The target is a DNA-directed RNA polymerase subunit from rosids.

Target sequence: MFSEVELLRTVIMLQKNLGQDKLASQRCIVTQLLRRLSMEKASEHEGYFLNVTGLKRIGKGQAIGRSGYTFFPVKFTCRTFMPVPGETLQGVVYRVCRTGAFMSCGPVNVVFLSTLKMPGYHYVAGEEPFFLGSDLSKIETGVVVQFVVLAVRWIENVYGRKELQMLASILGDNLGPISLCEW

Starting minibinder sequence: MIAEFEKKAKKAKDPELKELLEELIRRYRRKEKSSGKDDSNRDELEEIAFEIEFLLFLMEFDKEQEQ

Structure prediction before any mutation:
Amino acid sequence: MFSEVELLRTVIMLQKNLGQDKLASQRCIVTQLLRRLSMEKASEHEGYFLNVTGLKRIGKGQAIGRSGYTFFPVKFTCRTFMPVPGETLQGVVYRVCRTGAFMSCGPVNVVFLSTLKMPGYHYVAGEEPFFLGSDLSKIETGVVVQFVVLAVRWIENVYGRKELQMLASILGDNLGPISLCEW
Amino acid sequence: MIAEFEKKAKKAKDPELKELLEELIRRYRRKEKSSGKDDSNRDELEEIAFEIEFLLFLMEFDKEQEQ
């Protein structure tokens, strides 16, 4: 689900990197906020951070002892993506195996559609494998698939960053590969 | 790693899911045994393990629905 949420993050700045006036200092703080969000990428509570949509408040800076660092609480609004079970989404197939298809869905890199959740499709082996449906549609690399989210889980990657994984199903009406032949 | 996958696969209640898991485990063991010092074998082993992990994820989902 896409949302717009209000968030609070602390931005840490070296005092020497702040600008000469209030506007220049605010620009430096915002730049650092954006860098922090880009490095964080996602939170289990908020989902994936897509883009900042507005600034609500930049709080008073507070020095951290004699370190030369100052921290600023920043309240802002942000577009987020947090898929939930039962939601209908679209993914792009990037790998086909005998057991199913792997897809990406926006910022989510791993969505698995098992053969057990794709009725009427059978695996066709080869150098470019695909699933062929009884209606002659194909699930292959590059195809957009409309699916329902069965389950989500958060995992920690090798760099310590949280990432979302999903299970998909095309059981049901209006699910499966999206035809481009509507013209 | 593969021994843990095999232990979990034996718990599968859905015979179709169990067969998929067992086939992947057989492919993994066959490729592992024939593995030389070749990086392409290592990549294939990782891909098979990844498939197994997601089938196990599906198995846990199915189990929760039956609770």
């Amino acid at each position: 689900m896409f949302s717009e949420v209000e968030l609070l993050r602390t931005v840490i700045m070296l005092q020497k990197n702040l600008g000469q006036d209030k506007l220049a200092s605010q620009r430096c703080i915002v730049t650092q906020l954006l860098r922090r969000l880009s490095m964080e990428k996602a939170s289990e509570h908020e989902g994936y951070f897509l883009n900042v949509t507005g600034l609500k408040r930049i709080g008073k800076g507070q020095a951290i002892g004699r370190s030369g660092y100052t921290f600023f609480p920043v309240k802002f609004t942000c577009r987020t993506f947090m898929p939930v079970p039962g939601e209908t989404l679209q993914g792009v197939v990037y790998r086909v195996c005998r057991t199913g298809a792997f897809m990406s869905c926006g910022p989510v890199n791993v969505v698995f559609l098992s053969t057990l959740k794709m009725p009427g499709y059978h695996y066709v082996a080869g150098e470019e494998p695909f699933f062929l449906g009884s209606d002659l549609s194909k699930i292959e690399t590059g195809v957009v698939v409309q699916f329902v989210v069965l389950a989500v889980r958060w995992i920690e990657n090798v760099y310590g960053r949280k990432e979302l994984q999903m299970l998909a199903s095309i059981l049901g009406d209006n699910l499966g590969p999206i035809s481009l032949c509507e013209w | 790693m593969i021994a843990e996958f095999e232990k979990k696969a034996k718990k599968a209640k859905d015979p179709e899911l169990k067969e998929l898991l067992e086939e992947l485990i057989r492919r993994y063991r066959r490729k592992e045994k024939s593995s030389g010092k070749d990086d392409s074998n290592r990549d294939e082993l990782e891909e098979i393990a990844f498939e197994i992990e997601f089938l196990l994820f599906l198995m846990e989902f199915d189990k929760e629905q039956e609770q």

All structures and changes in binding reported here come from computation, not from measurement.

## Step 1: F57Q+F61V

On the binder's third helix, F57 packs against target A151, V152, R153 and L167, and F61 against target L150 and A151. If the binder takes on F57Q+F61V, its engagement will likely be greatly impaired. Q57 retains only R153 and L167, and V61 scarcely reaches the target. Removing both rings probably leaves this largely nonpolar surface poorly covered.

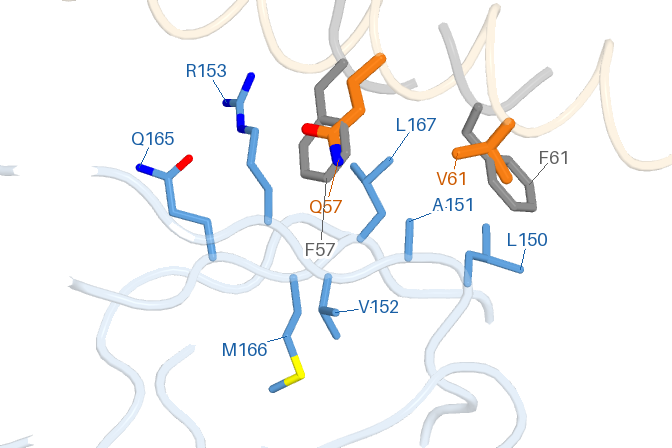
F57Q+F61V near target L150, A151, R153 and L167, with old side chains in gray, new ones in orange and target residues in blue. Only one of the repeated predictions is pictured each time, with dashes for its possible hydrogen bonds; the description keeps to bonds found in a majority of the models.

## Step 2: E51D+F61M

Binder E51 rests on target C97 and F102 and hydrogen-bonds to T99, while F61 covers L150 and A151. The E51D+F61M variant probably binds far less strongly than the starting design, still the incumbent. It has no reliably modelled placement on the target, so contacts cannot explain the loss or assign it to either substitution.

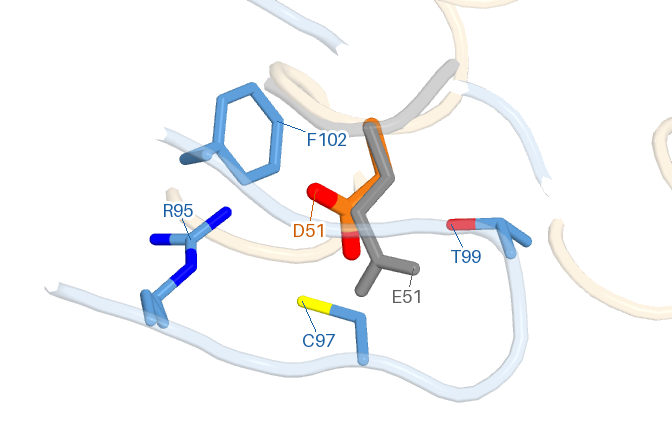
E51D near target C97, T99 and F102, with the variant overlaid on the earlier design's pose.

## Step 3: E51Q

E51Q removes the charge from the binder side chain that meets target C97, T99 and F102. Introducing it decreases predicted affinity. Glutamine keeps the same packing and the hydrogen bond to T99, so the contacts offer no explanation.

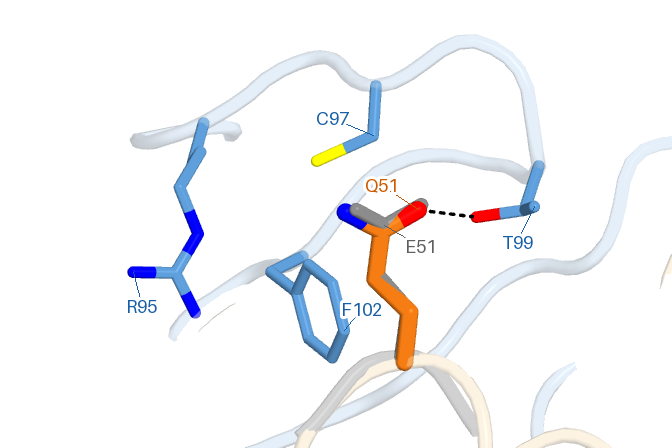
E51Q beside target R95, C97, T99 and F102.

## Step 4: F54M

Binder F54 lies on target F102, V110, F112 and Q165. F54M is a predicted gain for binding, and the variant becomes the incumbent. Methionine gives up Q165 but keeps the hydrophobic partners. Its flexible chain may fit this patch of the target's strands more comfortably than a rigid ring.

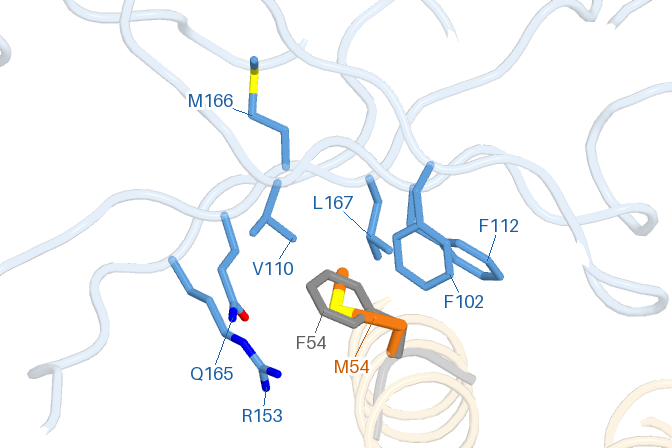
F54M against target F102, V110, F112 and Q165.

## Step 5: L55Y+E60Y

Binder L55 packs against target T99 and F112, whereas E60 only grazes R153. With L55Y+E60Y, engagement will likely be much weaker than the incumbent's. Y55 extends to S114 and L116 and hydrogen-bonds to S114 and the T99 backbone, while Y60 makes no lasting contact. However, binder L58 loses target L116, and binder R27 approaches the similarly charged target R98. The bulkier residue at 55 may shift the binder at a cost that outweighs the added contacts.

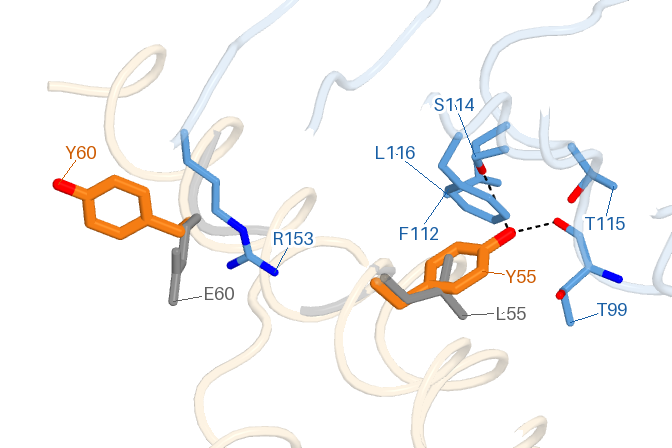
L55Y+E60Y near target T99, F112, S114, L116 and R153.

## Step 6: F57D

F57D puts a short acidic side chain where the binder's ring covers target A151, V152, R153 and L167. The variant probably binds far less strongly. D57 forms a salt bridge with R153 but loses all of the ring's packing. A charge pair appears to be a poor substitute for nonpolar coverage here.

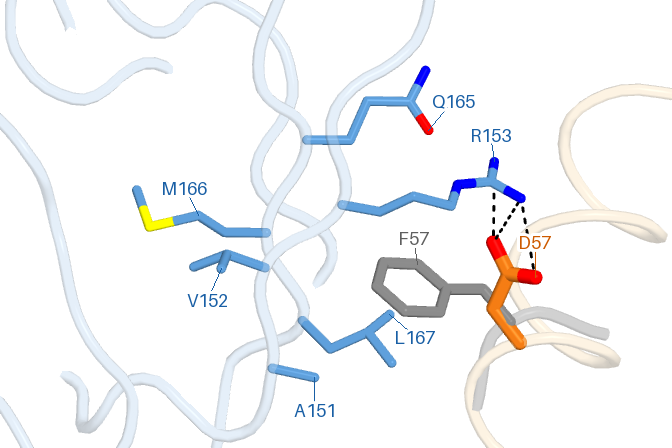
F57D beside target A151, V152, R153 and L167.

## Step 7: E53Q+L55F

Binder E53 brushes target R153, and L55 sits on T99 and F112. Introducing E53Q+L55F sharply decreases predicted affinity. Q53 remains marginal, while F55 adds S114 and L116. Binder R27 again nears target R98, and binder D62 loses its salt bridge to target K117. The resemblance to step 5 suggests that a ring at 55 disturbs the fit, although E53Q may contribute.

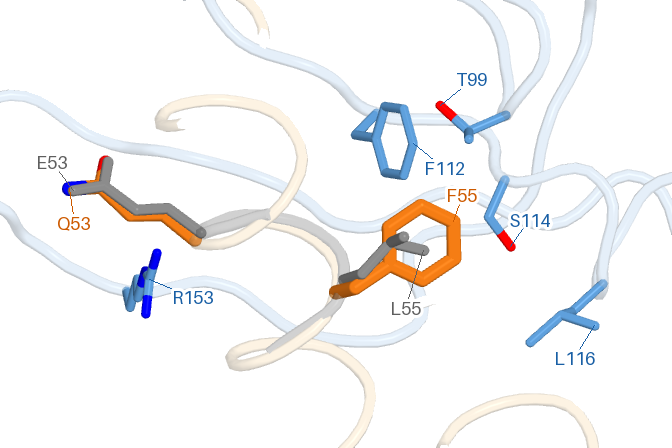
E53Q+L55F near target T99, F112, S114, L116 and R153.

## Step 8: E47I+F57W

In the incumbent, E47 makes only glancing contact with target R95, and F57 covers A151, V152, R153 and L167. E47I+F57W is predicted to be roughly neutral for binding and is not carried forward. I47 has no persistent partner, while W57 keeps the old contacts and adds Q165 and M166. The site seems to have room for a larger ring, with no net benefit in this pairing.

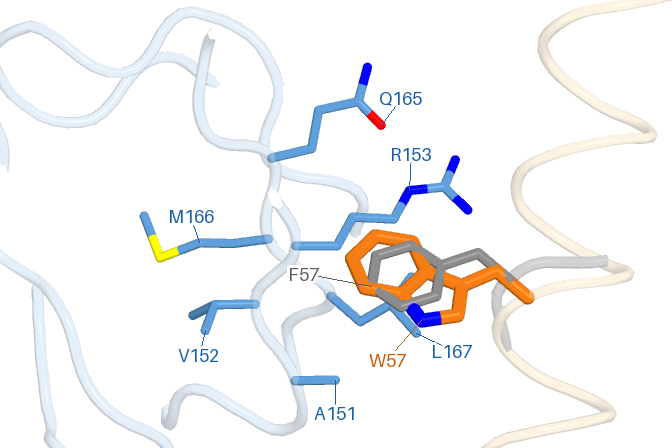
F57W against target A151, V152, R153, Q165, M166 and L167.

## Step 9: L55F+D62F

Binder L55 contacts target T99 and F112, and D62 pairs with K117. If the binder takes on L55F+D62F, its engagement will likely be severely impaired. F55 adds S114, and F62 trades the salt bridge for packing on L116 and K117. Every variant with a ring at 55 has fared much worse, which suggests crowding, though each carries a second substitution.

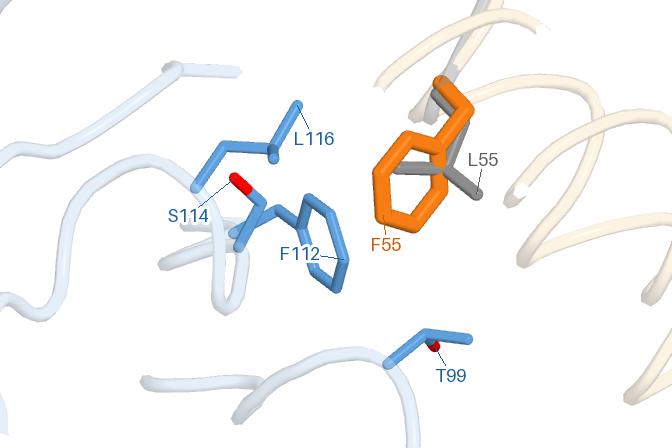
L55F near target T99, F112, S114 and L116.

## Step 10: L20F

L20, on the binder's second helix, touches L116 in a target loop. The L20F variant probably binds about as strongly as the incumbent, which is retained. F20 adds target T99, binder E51 gains packing on T99, and binder M54 reaches Q165. Binder L24 and L58 meanwhile lose T99 and L116, respectively, so the gains and losses may cancel.

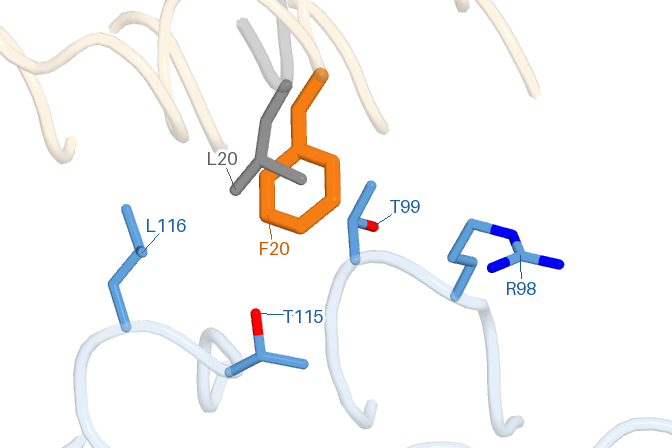
L20F beside target T99 and L116.

## Step 11: L24I

Binder L24, also on the second helix, rests on target T99. Introducing L24I leaves predicted affinity essentially unchanged, and the incumbent stands. I24 keeps T99, binder L20 also reaches it, and binder E23 forms a salt bridge with target R98. Losses at target L116 and K117 plausibly offset these additions.

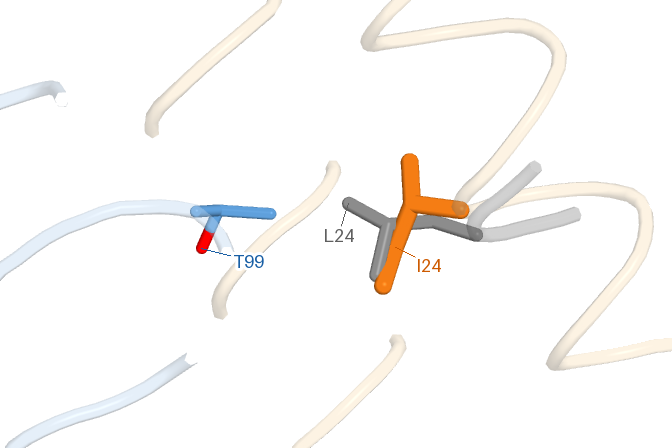
L24I next to target T99.

## Step 12: E16I+E47L

Binder E16 packs against target L116, and E47 lightly touches R95. E16I+E47L is a predicted loss for binding. Each new side chain keeps its predecessor's partner, but binder L20 loses L116. That lost packing, or the removal of acidic groups facing a site with several basic residues, could be responsible.

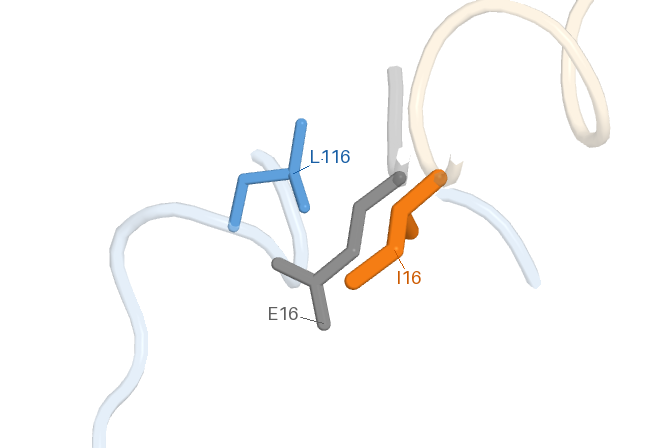
E16I next to target L116.

## Step 13: F50L+F61Y

Binder F50 lies on target F102 and V110, and F61 on L150 and A151. With F50L+F61Y, engagement will likely be enhanced, and both substitutions join the incumbent. L50 keeps F102 and V110, and Y61 keeps L150. Elsewhere, binder E47 gains a salt bridge to target R95, E53 a backbone hydrogen bond to R153, and M54 contact with Q165. The third helix may be seated better, but neither substitution can be credited alone.

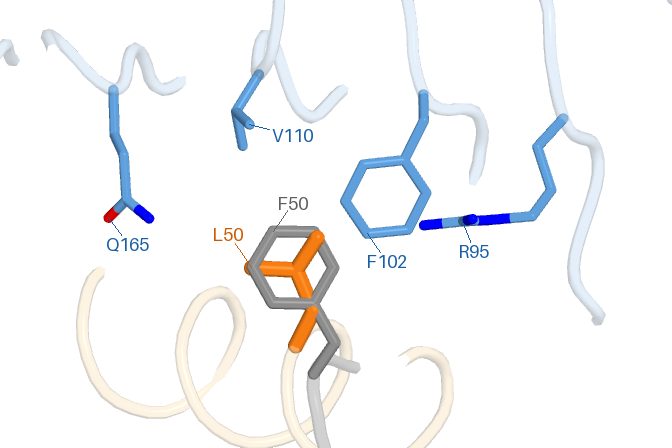
F50L near target R95, F102, V110 and Q165.

## Step 14: E51Q

E51Q is now applied to the new incumbent, where E51 still meets target C97, T99 and F102. This variant probably binds about as strongly and is not adopted. The packing and hydrogen bond again persist. The contrast with step 3 suggests that the value of this charge depends on the surrounding binder residues.

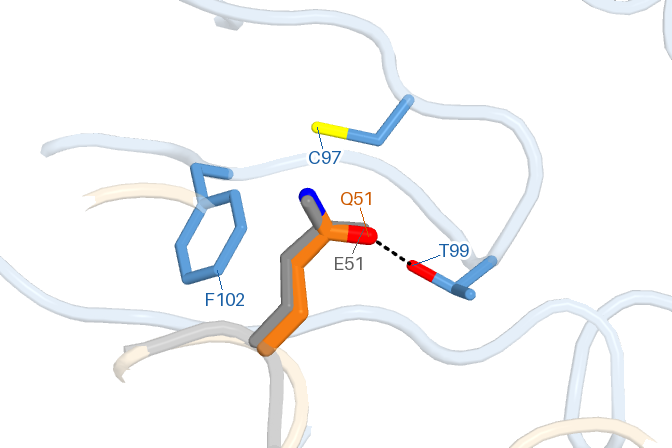
E51Q beside target C97, T99 and F102.

## Step 15: L20Q+S40A

Binder L20 contacts target L116, while S40, on the third helix, has no stable target partner. Introducing L20Q+S40A increases predicted affinity, and the pair is carried forward. Q20 leaves L116 to pack on T99 and hydrogen-bond to T115, and binder E51 gains packing on T99. Glutamine may suit these polar loop residues, while A40, still without contacts, could stabilize its helix. Their contributions are not separated.

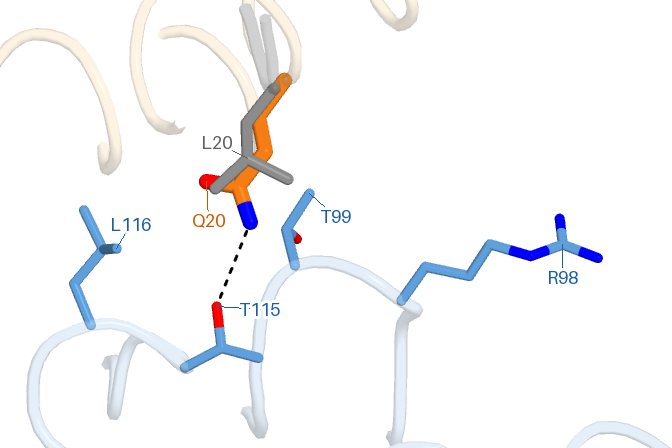
L20Q near target T99, T115 and L116.

## Step 16: L50F+F57M

Binder L50 covers target F102 and V110, and F57 covers A151, V152, R153 and L167. By prediction, L50F+F57M is a loss for binding. Both new residues keep those partners, but the E47 salt bridge to target R95 and the E53 backbone bond to R153 disappear. Both arrived in the step that introduced leucine at 50, hinting that the smaller residue permits them, although F57M may also matter.

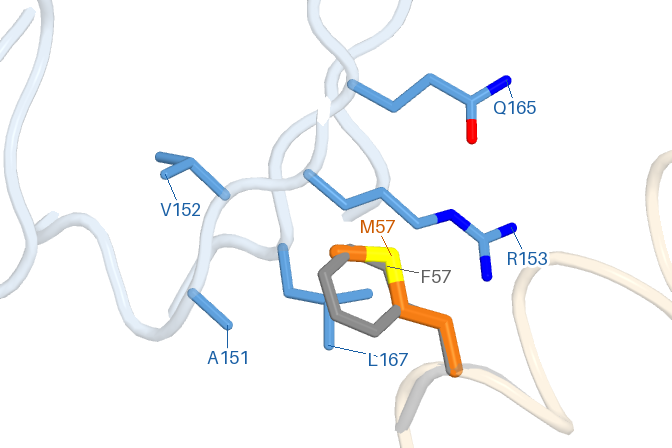
F57M against target A151, V152, R153 and L167.

## Step 17: E47L

Binder E47 now both packs against target R95 and forms a salt bridge with it. If the binder takes on E47L, its engagement will likely be preserved, and the incumbent stays. Leucine keeps the packing without the charge. The salt bridge therefore seems to add little on its own, making it an incomplete explanation for steps 13 and 16.

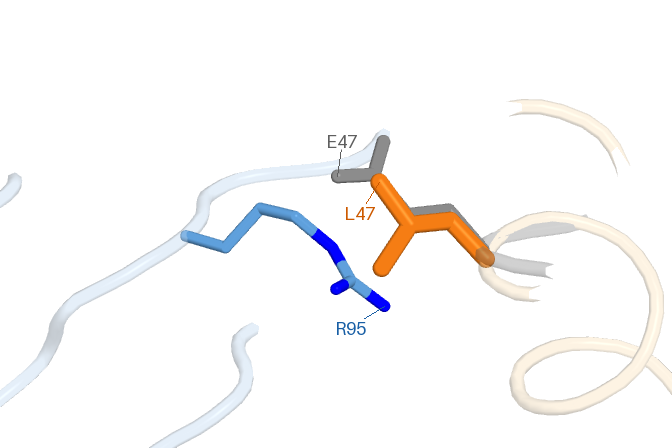
E47L next to target R95.

## Step 18: F57Y+D62E

Binder F57 rests on target A151, V152, R153 and L167, and D62 pairs with K117. The F57Y+D62E variant probably binds about as strongly as the incumbent and does not replace it. Y57 keeps most of the packing and hydrogen-bonds to the backbone of V152 and R153, while E62 retains the salt bridge. Binder Y61 gains target L167, but E53 loses its backbone bond to R153. Preserving both ring and charge may explain the small net effect.

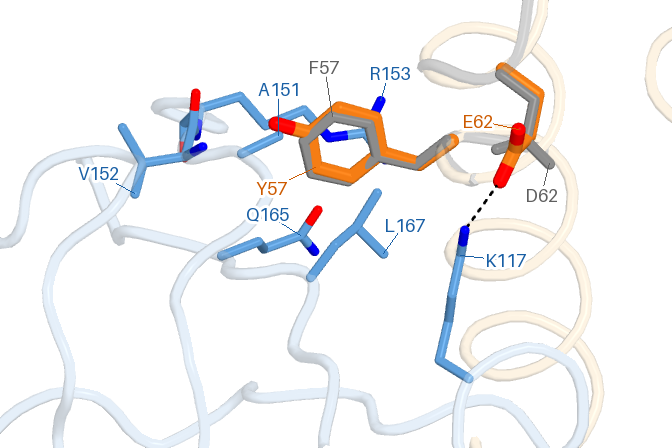
F57Y+D62E near target K117, A151, V152, R153 and L167.

## Final design and target preferences

The best design is the incumbent from step 15, carrying L20Q+S40A+F50L+F54M+F61Y. Its interface is modelled with confidence, and it is predicted to bind far more strongly than the starting design.

Final sequence: MIAEFEKKAKKAKDPELKEQLEELIRRYRRKEKSSGKDDANRDELEEIALEIEMLLFLMEYDKEQEQ

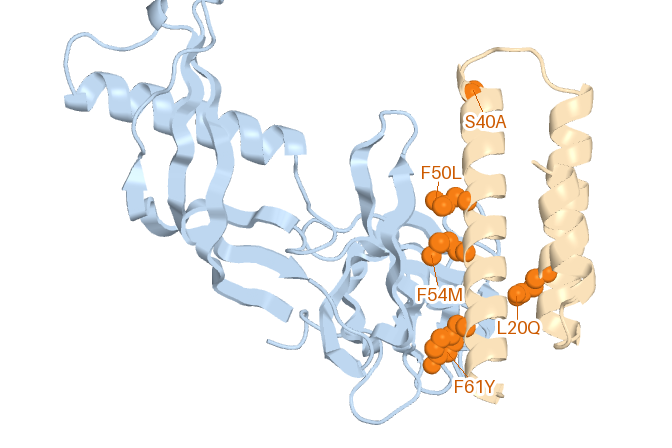
The final complex, with the target in pale blue, the binder in pale orange and side chains that differ from the start as orange spheres.

The predictions favor a hydrophobic face on the binder's third helix, laid across the target's strands. Against target F102, V110 and F112, they prefer methionine at 54 to phenylalanine, the only gain traced to a single substitution. They also favor leucine at 50 together with tyrosine at 61, which covers target L150 and A151. Position 57 appears to need an aromatic ring over target A151, V152, R153 and L167: designs with phenylalanine, tyrosine or tryptophan fare similarly, whereas those with glutamine, aspartate or methionine fare worse. Leucine at 55 suits target T99 and F112, and the unvaried L58 covers L116 and L167.

Around this core, the favored design has glutamate at 51 hydrogen-bonding to target T99, an acidic residue at 62 facing K117, and glutamine at 20 reaching T115, a residue tested only alongside S40A. Positions 24 and 47 tolerate the aliphatic substitutions tried there alone. The predictions argue against rings at 55, against shrinking 57 and 61 together, and against trading the packing at 57 for a salt bridge. Added contacts alone are no reliable sign of stronger predicted binding.